# A nanobody against a bacterial DUF2924 domain

An aspartate sits in a loop of this bacterial DUF2924 domain-containing protein, between a glycine and a glutamate. Beside it run strands bearing small hydrophobic residues and more acids. The binder facing this site is a nanobody.

Target sequence: MPKGVRKKRKIPAVGTTFERNFKGTVYTLAVAEEDGTIKYAIGDEMFNSPTAAAQSLVKYKYEVNGWVFWGMKNY

Starting nanobody: QVQLVESGGGLVQAGGSLRLSCAASGFTDSAYYTYWYRQAPGKEREWVAAIKWKTDKIEYADSVKGRFTISRDNAKNTVYLQMNSLKPEDTAVYYCYVLHLSAYWGQGTQVTVSA

This is the structural model for those sequences.
């Protein structure tokens, strides 16, 4: 059985932003809140995770890790 | 350059009313979302209300439902928070948080509710 080291992820505070240049366009991921739950926004679209937000841009062409995609090293 | 100007705070007695404004400038179009948050001394910042500009979907924290009303004026790119039946527990600095292509915080406006 492989031994896993589980790191606890920090949830970014509302108002935190991350940027990614993707195919020549700079996208901003903004941390927001909806129904008491932390959400991740690109423009007017809300996502449940940084990965879901990144996946919306790659449109199922690749599997993507949103924390890597958005440069979220410390979360 | 985007700027947010909050106004309407002040000192009011319990049971009174205040109307807060969050005026945004520097957009060529409307915001996407506007939120109100508040922070009382020694407490974490807490969500109060939200509006989605495209649909006018509105949400409130349970602690303010029935007392606070969020609205907006597209022509002025401004969001309002009408606060009625104010309680001392509503004392806080109130912040607007605006989502557009990026995210913006206002500087805050103090609301003080005396018994």
């Amino acid at each position: 059985m492989p031994k896993g080291v589980r790191k606890k992820r920090k949830i970014p505070a509302v108002g935190t932003t991350f940027e990614r240049n993707f195919k020549g366009t700079v996208y901003t991921l903004a941390v927001a809140e909806e129904d008491g739950t932390i959400k991740y926004a690109i423009g007017d679209e809300m996502f449940n995770s940084p990965t879901a937000a990144a996946q919306s841009l790659v449109k199922y062409k690749y599997e993507v890790n949103g924390w890597v995609f958005w440069g979220m090293k410390n979360y | 350059q985007v700027q947010l100007v909050e106004s309407g705070g002040g000192l009011v007695q319990a049971g009174g009313s205040l109307r807060l404004s969050c005026a945004a400038s520097g957009f060529t179009d409307s915001a996407y979302y506007t939120y109100w948050y508040r922070q009382a001394p020694g407490k974490e910042r807490e969500w109060v209300a939200a509006i989605k500009w495209k649909t006018d979907k509105i949400e409130y924290a349970d602690s303010v439902k029935g007392r606070f009303t969020i609205s907006r004026d597209n022509a002025k790119n401004t969001v309002y928070l009408q606060m009625n039946s104010l309680k001392p527990e509503d004392t806080a600095v109130y912040y607007c948080y605006v989502l557009h292509l990026s995210a913006y915080w206002g500087q805050g406006t103090q609301v003080t509710v005396s018994a």

Numbering is sequential along each chain, with no antibody scheme, and every mutation is in the binder. All structures and binding outcomes here come from computer prediction, not measurement.

## The starting tyrosines and their neighbours

Step 1 changes Tyr32 to Asp and Glu59 to Tyr, and predicted binding is weaker than for the starting design. Tyr32, in CDR1, rests on the target's Gly43 and Asp44, where another acid may be repelled. Glu59, in CDR2, lies near the target's acidic Glu34 and Asp35 but hydrogen-bonds to the latter's backbone. The variant has no reliable pose, so its contacts are unknown.

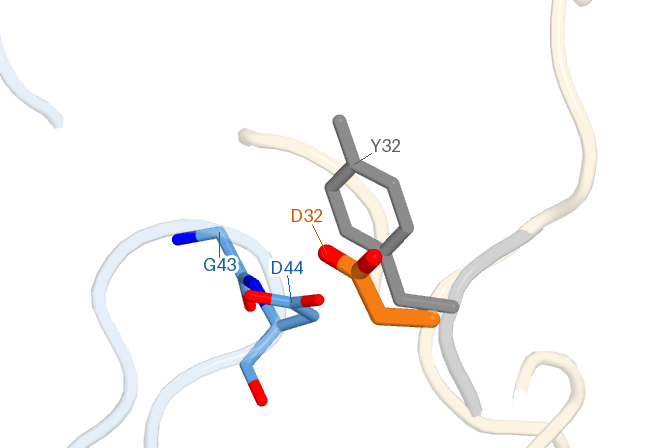
Tyr32 to Asp, overlaid on the earlier pose near target Gly43 and Asp44, with the old side chain gray, the new orange and target residues blue. Dashes in these pictures mark polar contacts in a single prediction; the text goes by what most predictions agree on, which may be fewer bonds.

In step 2, Tyr35 to Lys, Tyr97 to Leu and Leu99 to Tyr lower predicted affinity, again without a trustworthy pose. Tyr35, in CDR1, hydrogen-bonds to the backbone of target Glu33. Tyr97, in CDR3, covers target Val14, Gly15 and Ala32 and hydrogen-bonds to the backbone of Gly15 and Val31, which a leucine side chain cannot do.

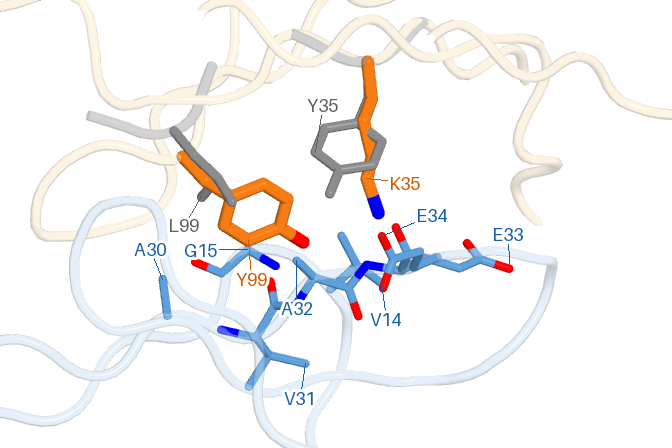
Leu99 to Tyr and Tyr35 to Lys, overlaid near target Ala30, Ala32 and Glu33.

Step 3, Glu59 to Leu with Tyr97 to Trp, is expected to reduce affinity. The pose is uncertain, but both mutations remove groups that hydrogen-bond to target backbone, which may outweigh shedding an acid near Glu34.

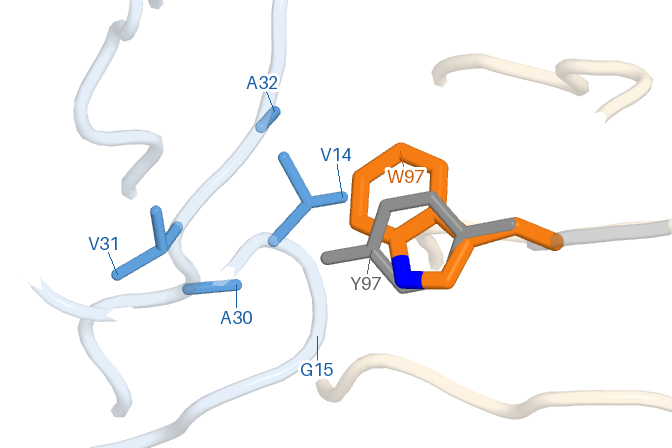
Tyr97 to Trp, overlaid near target Val14, Gly15 and Val31.

With Tyr35 to Lys and Tyr97 to Phe in step 4, predicted binding weakens and no clear pose emerges. Phenylalanine keeps the ring without its hydroxyl, though the lysine could equally be responsible.

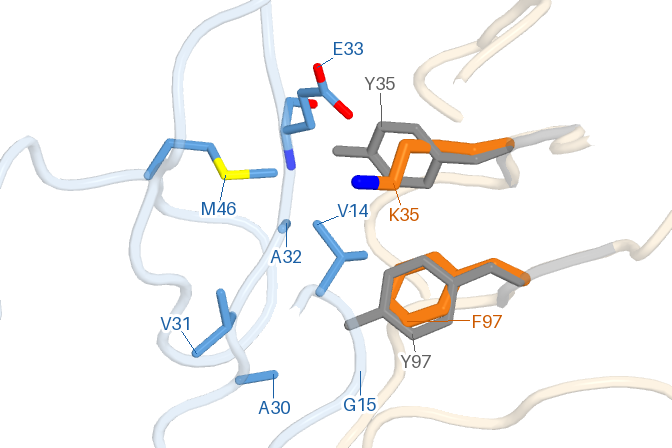
Tyr35 to Lys and Tyr97 to Phe, overlaid near target Gly15, Val31 and Glu33.

Step 5 combines Tyr32 to Val, Tyr33 to Phe and Tyr97 to Gln, and predicted affinity decreases. Tyr33 lies against target Asp44 and Met46 and hydrogen-bonds to the Asp44 backbone. The variant cannot be placed reliably, but it gives up that bonding hydroxyl and the rings at 32 and 97.

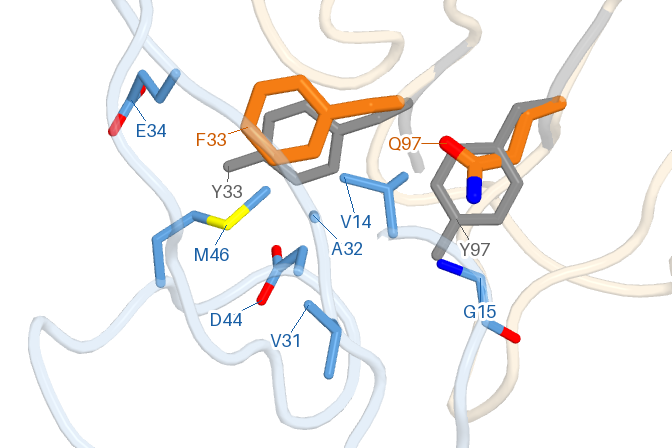
Tyr97 to Gln and Tyr33 to Phe, overlaid near target Gly15, Asp44 and Met46.

## Around the target's Asp44

Step 6 makes Lys54 to Arg and His100 to Leu, giving weaker predicted binding and an unresolved pose. The original residues only graze the target, at Asp44 and Gly43 respectively, so contacts offer little explanation.

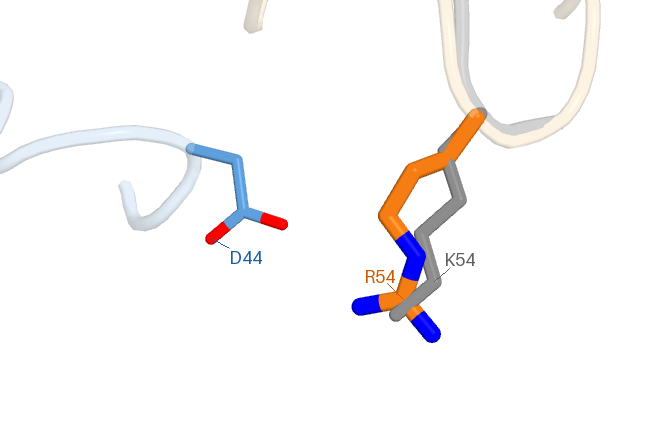
Lys54 to Arg, overlaid near target Asp44.

In step 7, Lys52 to Arg and Lys54 to Arg greatly increase predicted affinity. These CDR2 lysines hardly reach target Asp44, whereas both arginines form salt bridges with it, and Arg52 also hydrogen-bonds to its backbone. The charge is unchanged, so arginine's reach and broad guanidinium group probably matter. This becomes the best design so far.

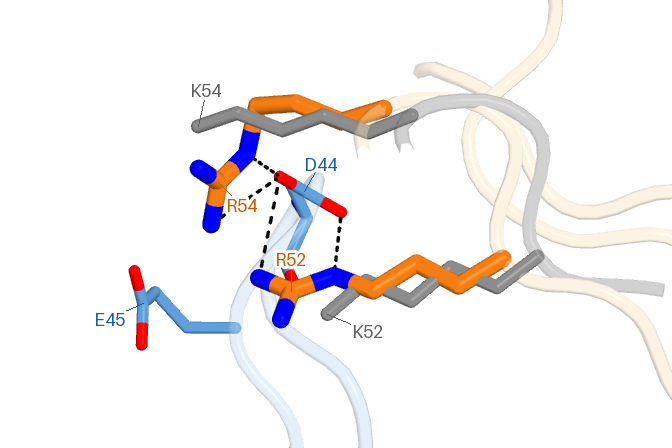
Lys52 to Arg and Lys54 to Arg beside target Asp44 and Glu45.

Step 8 introduces Tyr33 to Leu, Arg52 to Val and Leu101 to Ile, and predicted binding is much weaker. No dependable pose results, but the new side chains at 33 and 52 cannot make their predecessors' polar contacts with target Asp44.

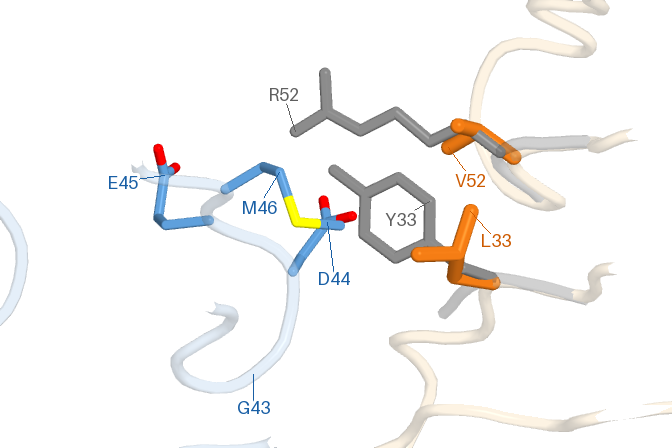
Tyr33 to Leu and Arg52 to Val, overlaid near target Asp44 and Met46.

## The target's strands and the CDR3 edge

Tyr35 to Phe, alone in step 9, is expected to enhance affinity. In the current pose, Tyr35 contacts target Ala32 and Glu34 and hydrogen-bonds to the latter. Phenylalanine keeps only the Ala32 packing, while binder Glu59 settles against Glu34. Perhaps the hydroxyl's bond does not repay the cost of taking it out of water. Phe35 is carried forward.

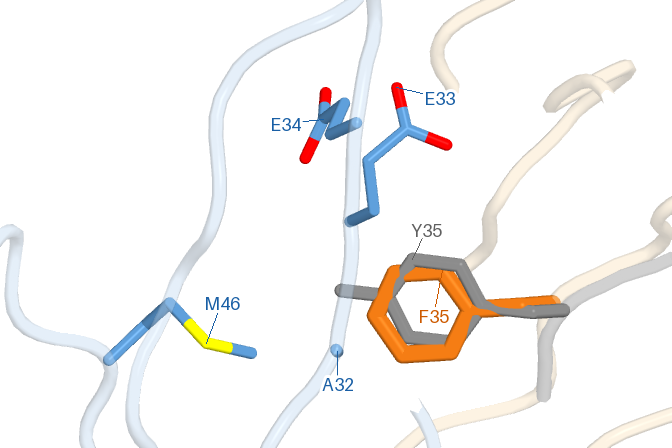
Tyr35 to Phe beside target Ala32 and Glu34.

Step 10 brings Tyr33 to Arg, Leu99 to Val and His100 to Gly, and predicted binding is stronger. Arg33 preserves the tyrosine's contacts while adding positive charge near target acids. Val99 packs on target Ala30 and Ala41, which leucine only brushes. Gly100 forms a backbone-to-backbone hydrogen bond with target Gly43, and binder Leu101 gains a backbone hydrogen bond to Thr28, although Arg52 loses its bond to the Asp44 backbone.

Smaller side chains may let CDR3 lie closer, but no single mutation can be credited. All three enter the best design so far.

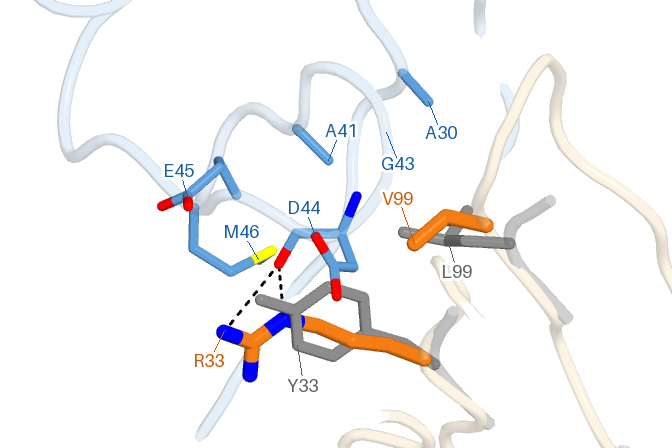
Tyr33 to Arg and Leu99 to Val beside target Ala30, Ala41, Asp44 and Met46.

In step 11, Tyr32 to Asp, Val99 to Thr and Leu101 to Trp sharply reduce predicted affinity. Without a credible pose, the suspects are an acid near target Asp44, a hydroxyl against Ala30 and Ala41, and a bulky ring near Thr28.

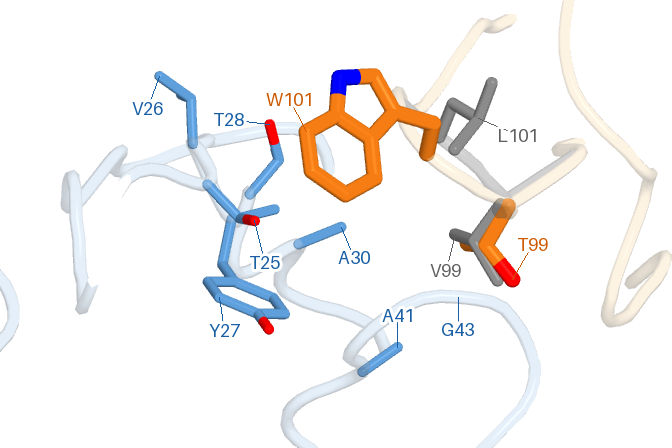
Leu101 to Trp and Val99 to Thr, overlaid near target Thr28, Ala30 and Ala41.

## The rim of the interface

Step 12, Ser30 to Asp with Thr55 to Asp, leaves predicted binding about the same. Position 30 only skims target Asp44, and 55 makes no lasting contact, before or after. Arg52 loses its salt bridge to Asp44 at no apparent cost. Neither mutation is kept.

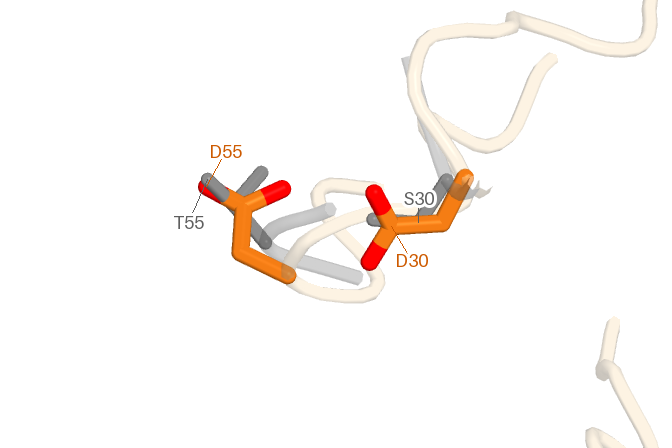
Ser30 to Asp and Thr55 to Asp, with no target residue close enough to draw.

Step 13 tries Ser30 to Asp alone, and predicted affinity decreases. Asp30 has no stable target contact, and binder Glu59 replaces Phe35 against target Glu34. These shifts do not explain why it fares worse than the previous pair.

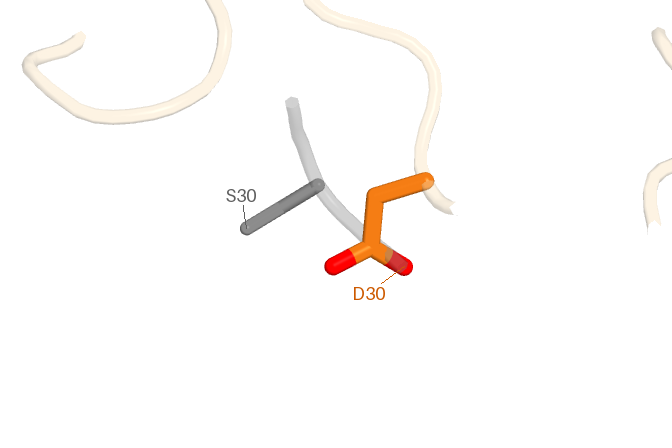
Ser30 to Asp, with the old binder overlaid on the new pose and no target residue close enough to draw.

Leu101 to Tyr in step 14 makes predicted binding far weaker. Yet tyrosine keeps the hydrogen bond to target Thr28, adds a backbone-to-backbone bond there, and packs on Ile42 and Gly43. The contacts do not account for this result: more contact need not mean a better design.

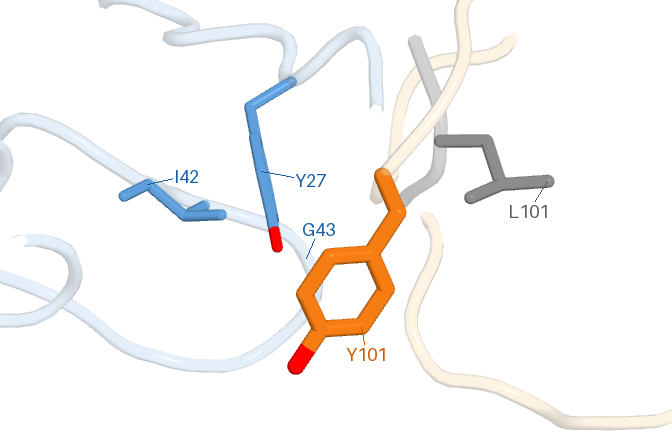
Leu101 to Tyr beside target Tyr27, Ile42 and Gly43.

## Along the target's Gly15 and Gly43

Step 15 pairs Arg33 to His with Arg54 to Met, and predicted affinity falls steeply, with no convincing pose. Methionine cannot keep the salt bridge to target Asp44, and the shorter, mostly neutral histidine may not reach that residue's backbone.

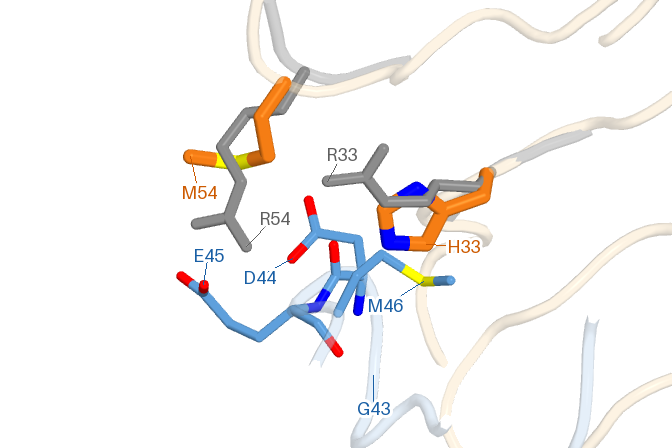
Arg33 to His and Arg54 to Met, overlaid near target Asp44 and Met46.

On its own in step 16, Tyr97 to Trp is expected to reduce affinity greatly. Tryptophan still packs on the target's strands but loses the backbone hydrogen bonds to Gly15 and Val31, and both it and framework Trp105 lose contact with Val14. A new salt bridge from Arg33 to target Glu34 does not compensate. Tyrosine's size and hydroxyl seem matched to this spot.

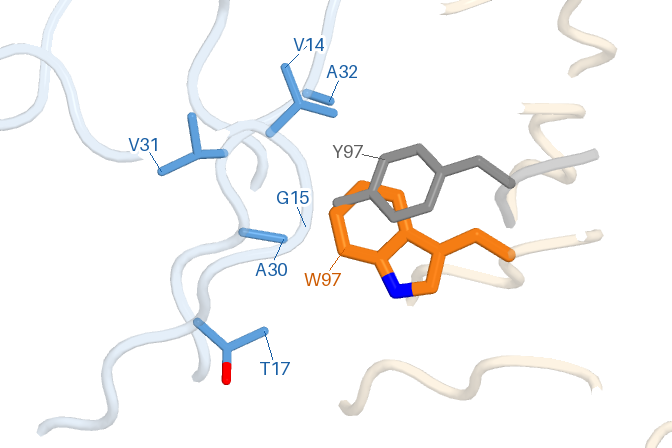
Tyr97 to Trp beside target Val14, Gly15 and Val31.

Step 17 makes Arg33 to Ile and Ser102 to Thr; predicted binding is much weaker. The pose shifts, and Ile33 merely grazes target Gly43, giving up arginine's hydrogen bond to Asp44 and packing on Asp44 and Met46. Position 102 remains peripheral, so 33 is the likelier cause.

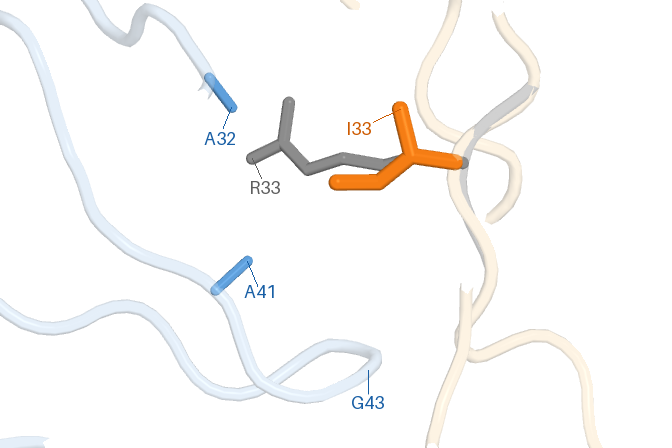
Arg33 to Ile near target Ala32, Ala41 and Gly43, with the old binder overlaid on the new pose.

With Ser102 to Gly in step 18, predicted affinity is essentially unchanged. Serine only brushes target Thr17 and Thr28, and glycine still brushes Thr28, so little seems at stake. Ser102 stays.

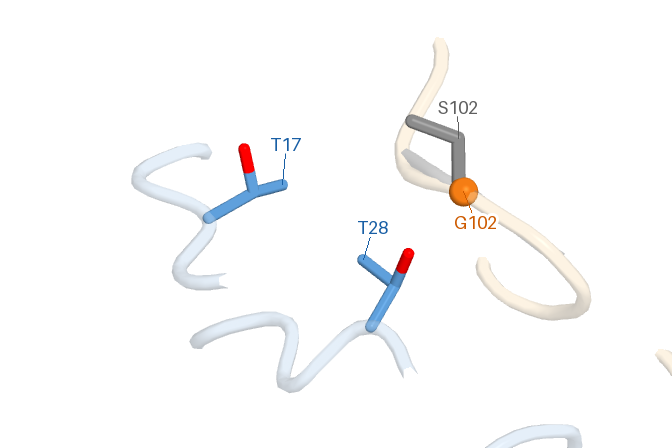
Ser102 to Gly near target Thr17 and Thr28.

Step 19, Gly100 to Asp, brings a large drop in predicted affinity. The backbone hydrogen bond to target Gly43 gives way to a glancing contact. A side chain may obstruct the close approach, and this one adds negative charge near an acidic loop.

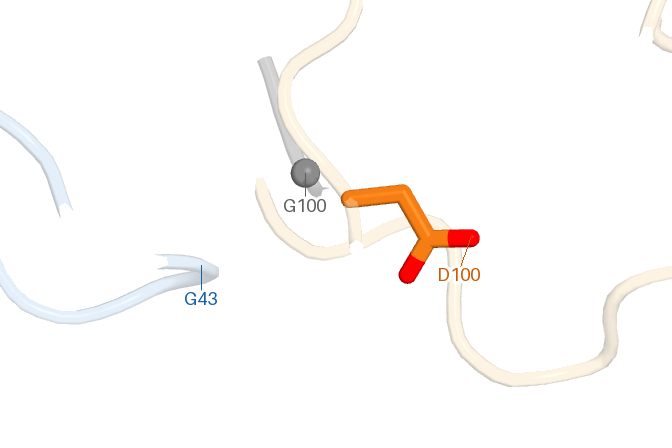
Gly100 to Asp beside target Gly43.

## What the target wants

The best design overall comes from step 10 and carries Arg33, Phe35, Arg52, Arg54, Val99 and Gly100. Its predicted binding is far stronger than the starting design's, though the modelled interface is only moderately certain.

Final nanobody: QVQLVESGGGLVQAGGSLRLSCAASGFTDSAYRTFWYRQAPGKEREWVAAIRWRTDKIEYADSVKGRFTISRDNAKNTVYLQMNSLKPEDTAVYYCYVVGLSAYWGQGTQVTVSA

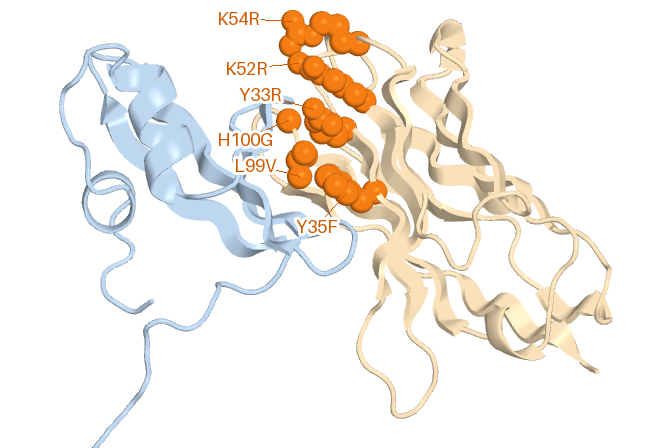
The final complex, with the target pale blue, the binder pale orange and side chains that differ from the start as orange spheres.

The predictions favor arginines at binder positions 52 and 54 to pair with target Asp44, with Arg52 also reaching Glu45. Position 33 suits a long hydrogen-bond donor that can lie along Asp44 and Met46. Against the target's strands, they favor phenylalanine at 35, compact valine at 99, and tyrosine at 97 to bond with the Gly15 and Val31 backbone, flanked by framework Tyr37 and Trp105 on Val14. Glycine at 100 appears to let the binder's backbone meet target Gly43.

They disfavor tryptophan at 97, tyrosine at 101 and aspartate at 100. Less certainly, since those mutations come in groups, they argue against aliphatic replacements for the arginines around Asp44 and against an acid at 32.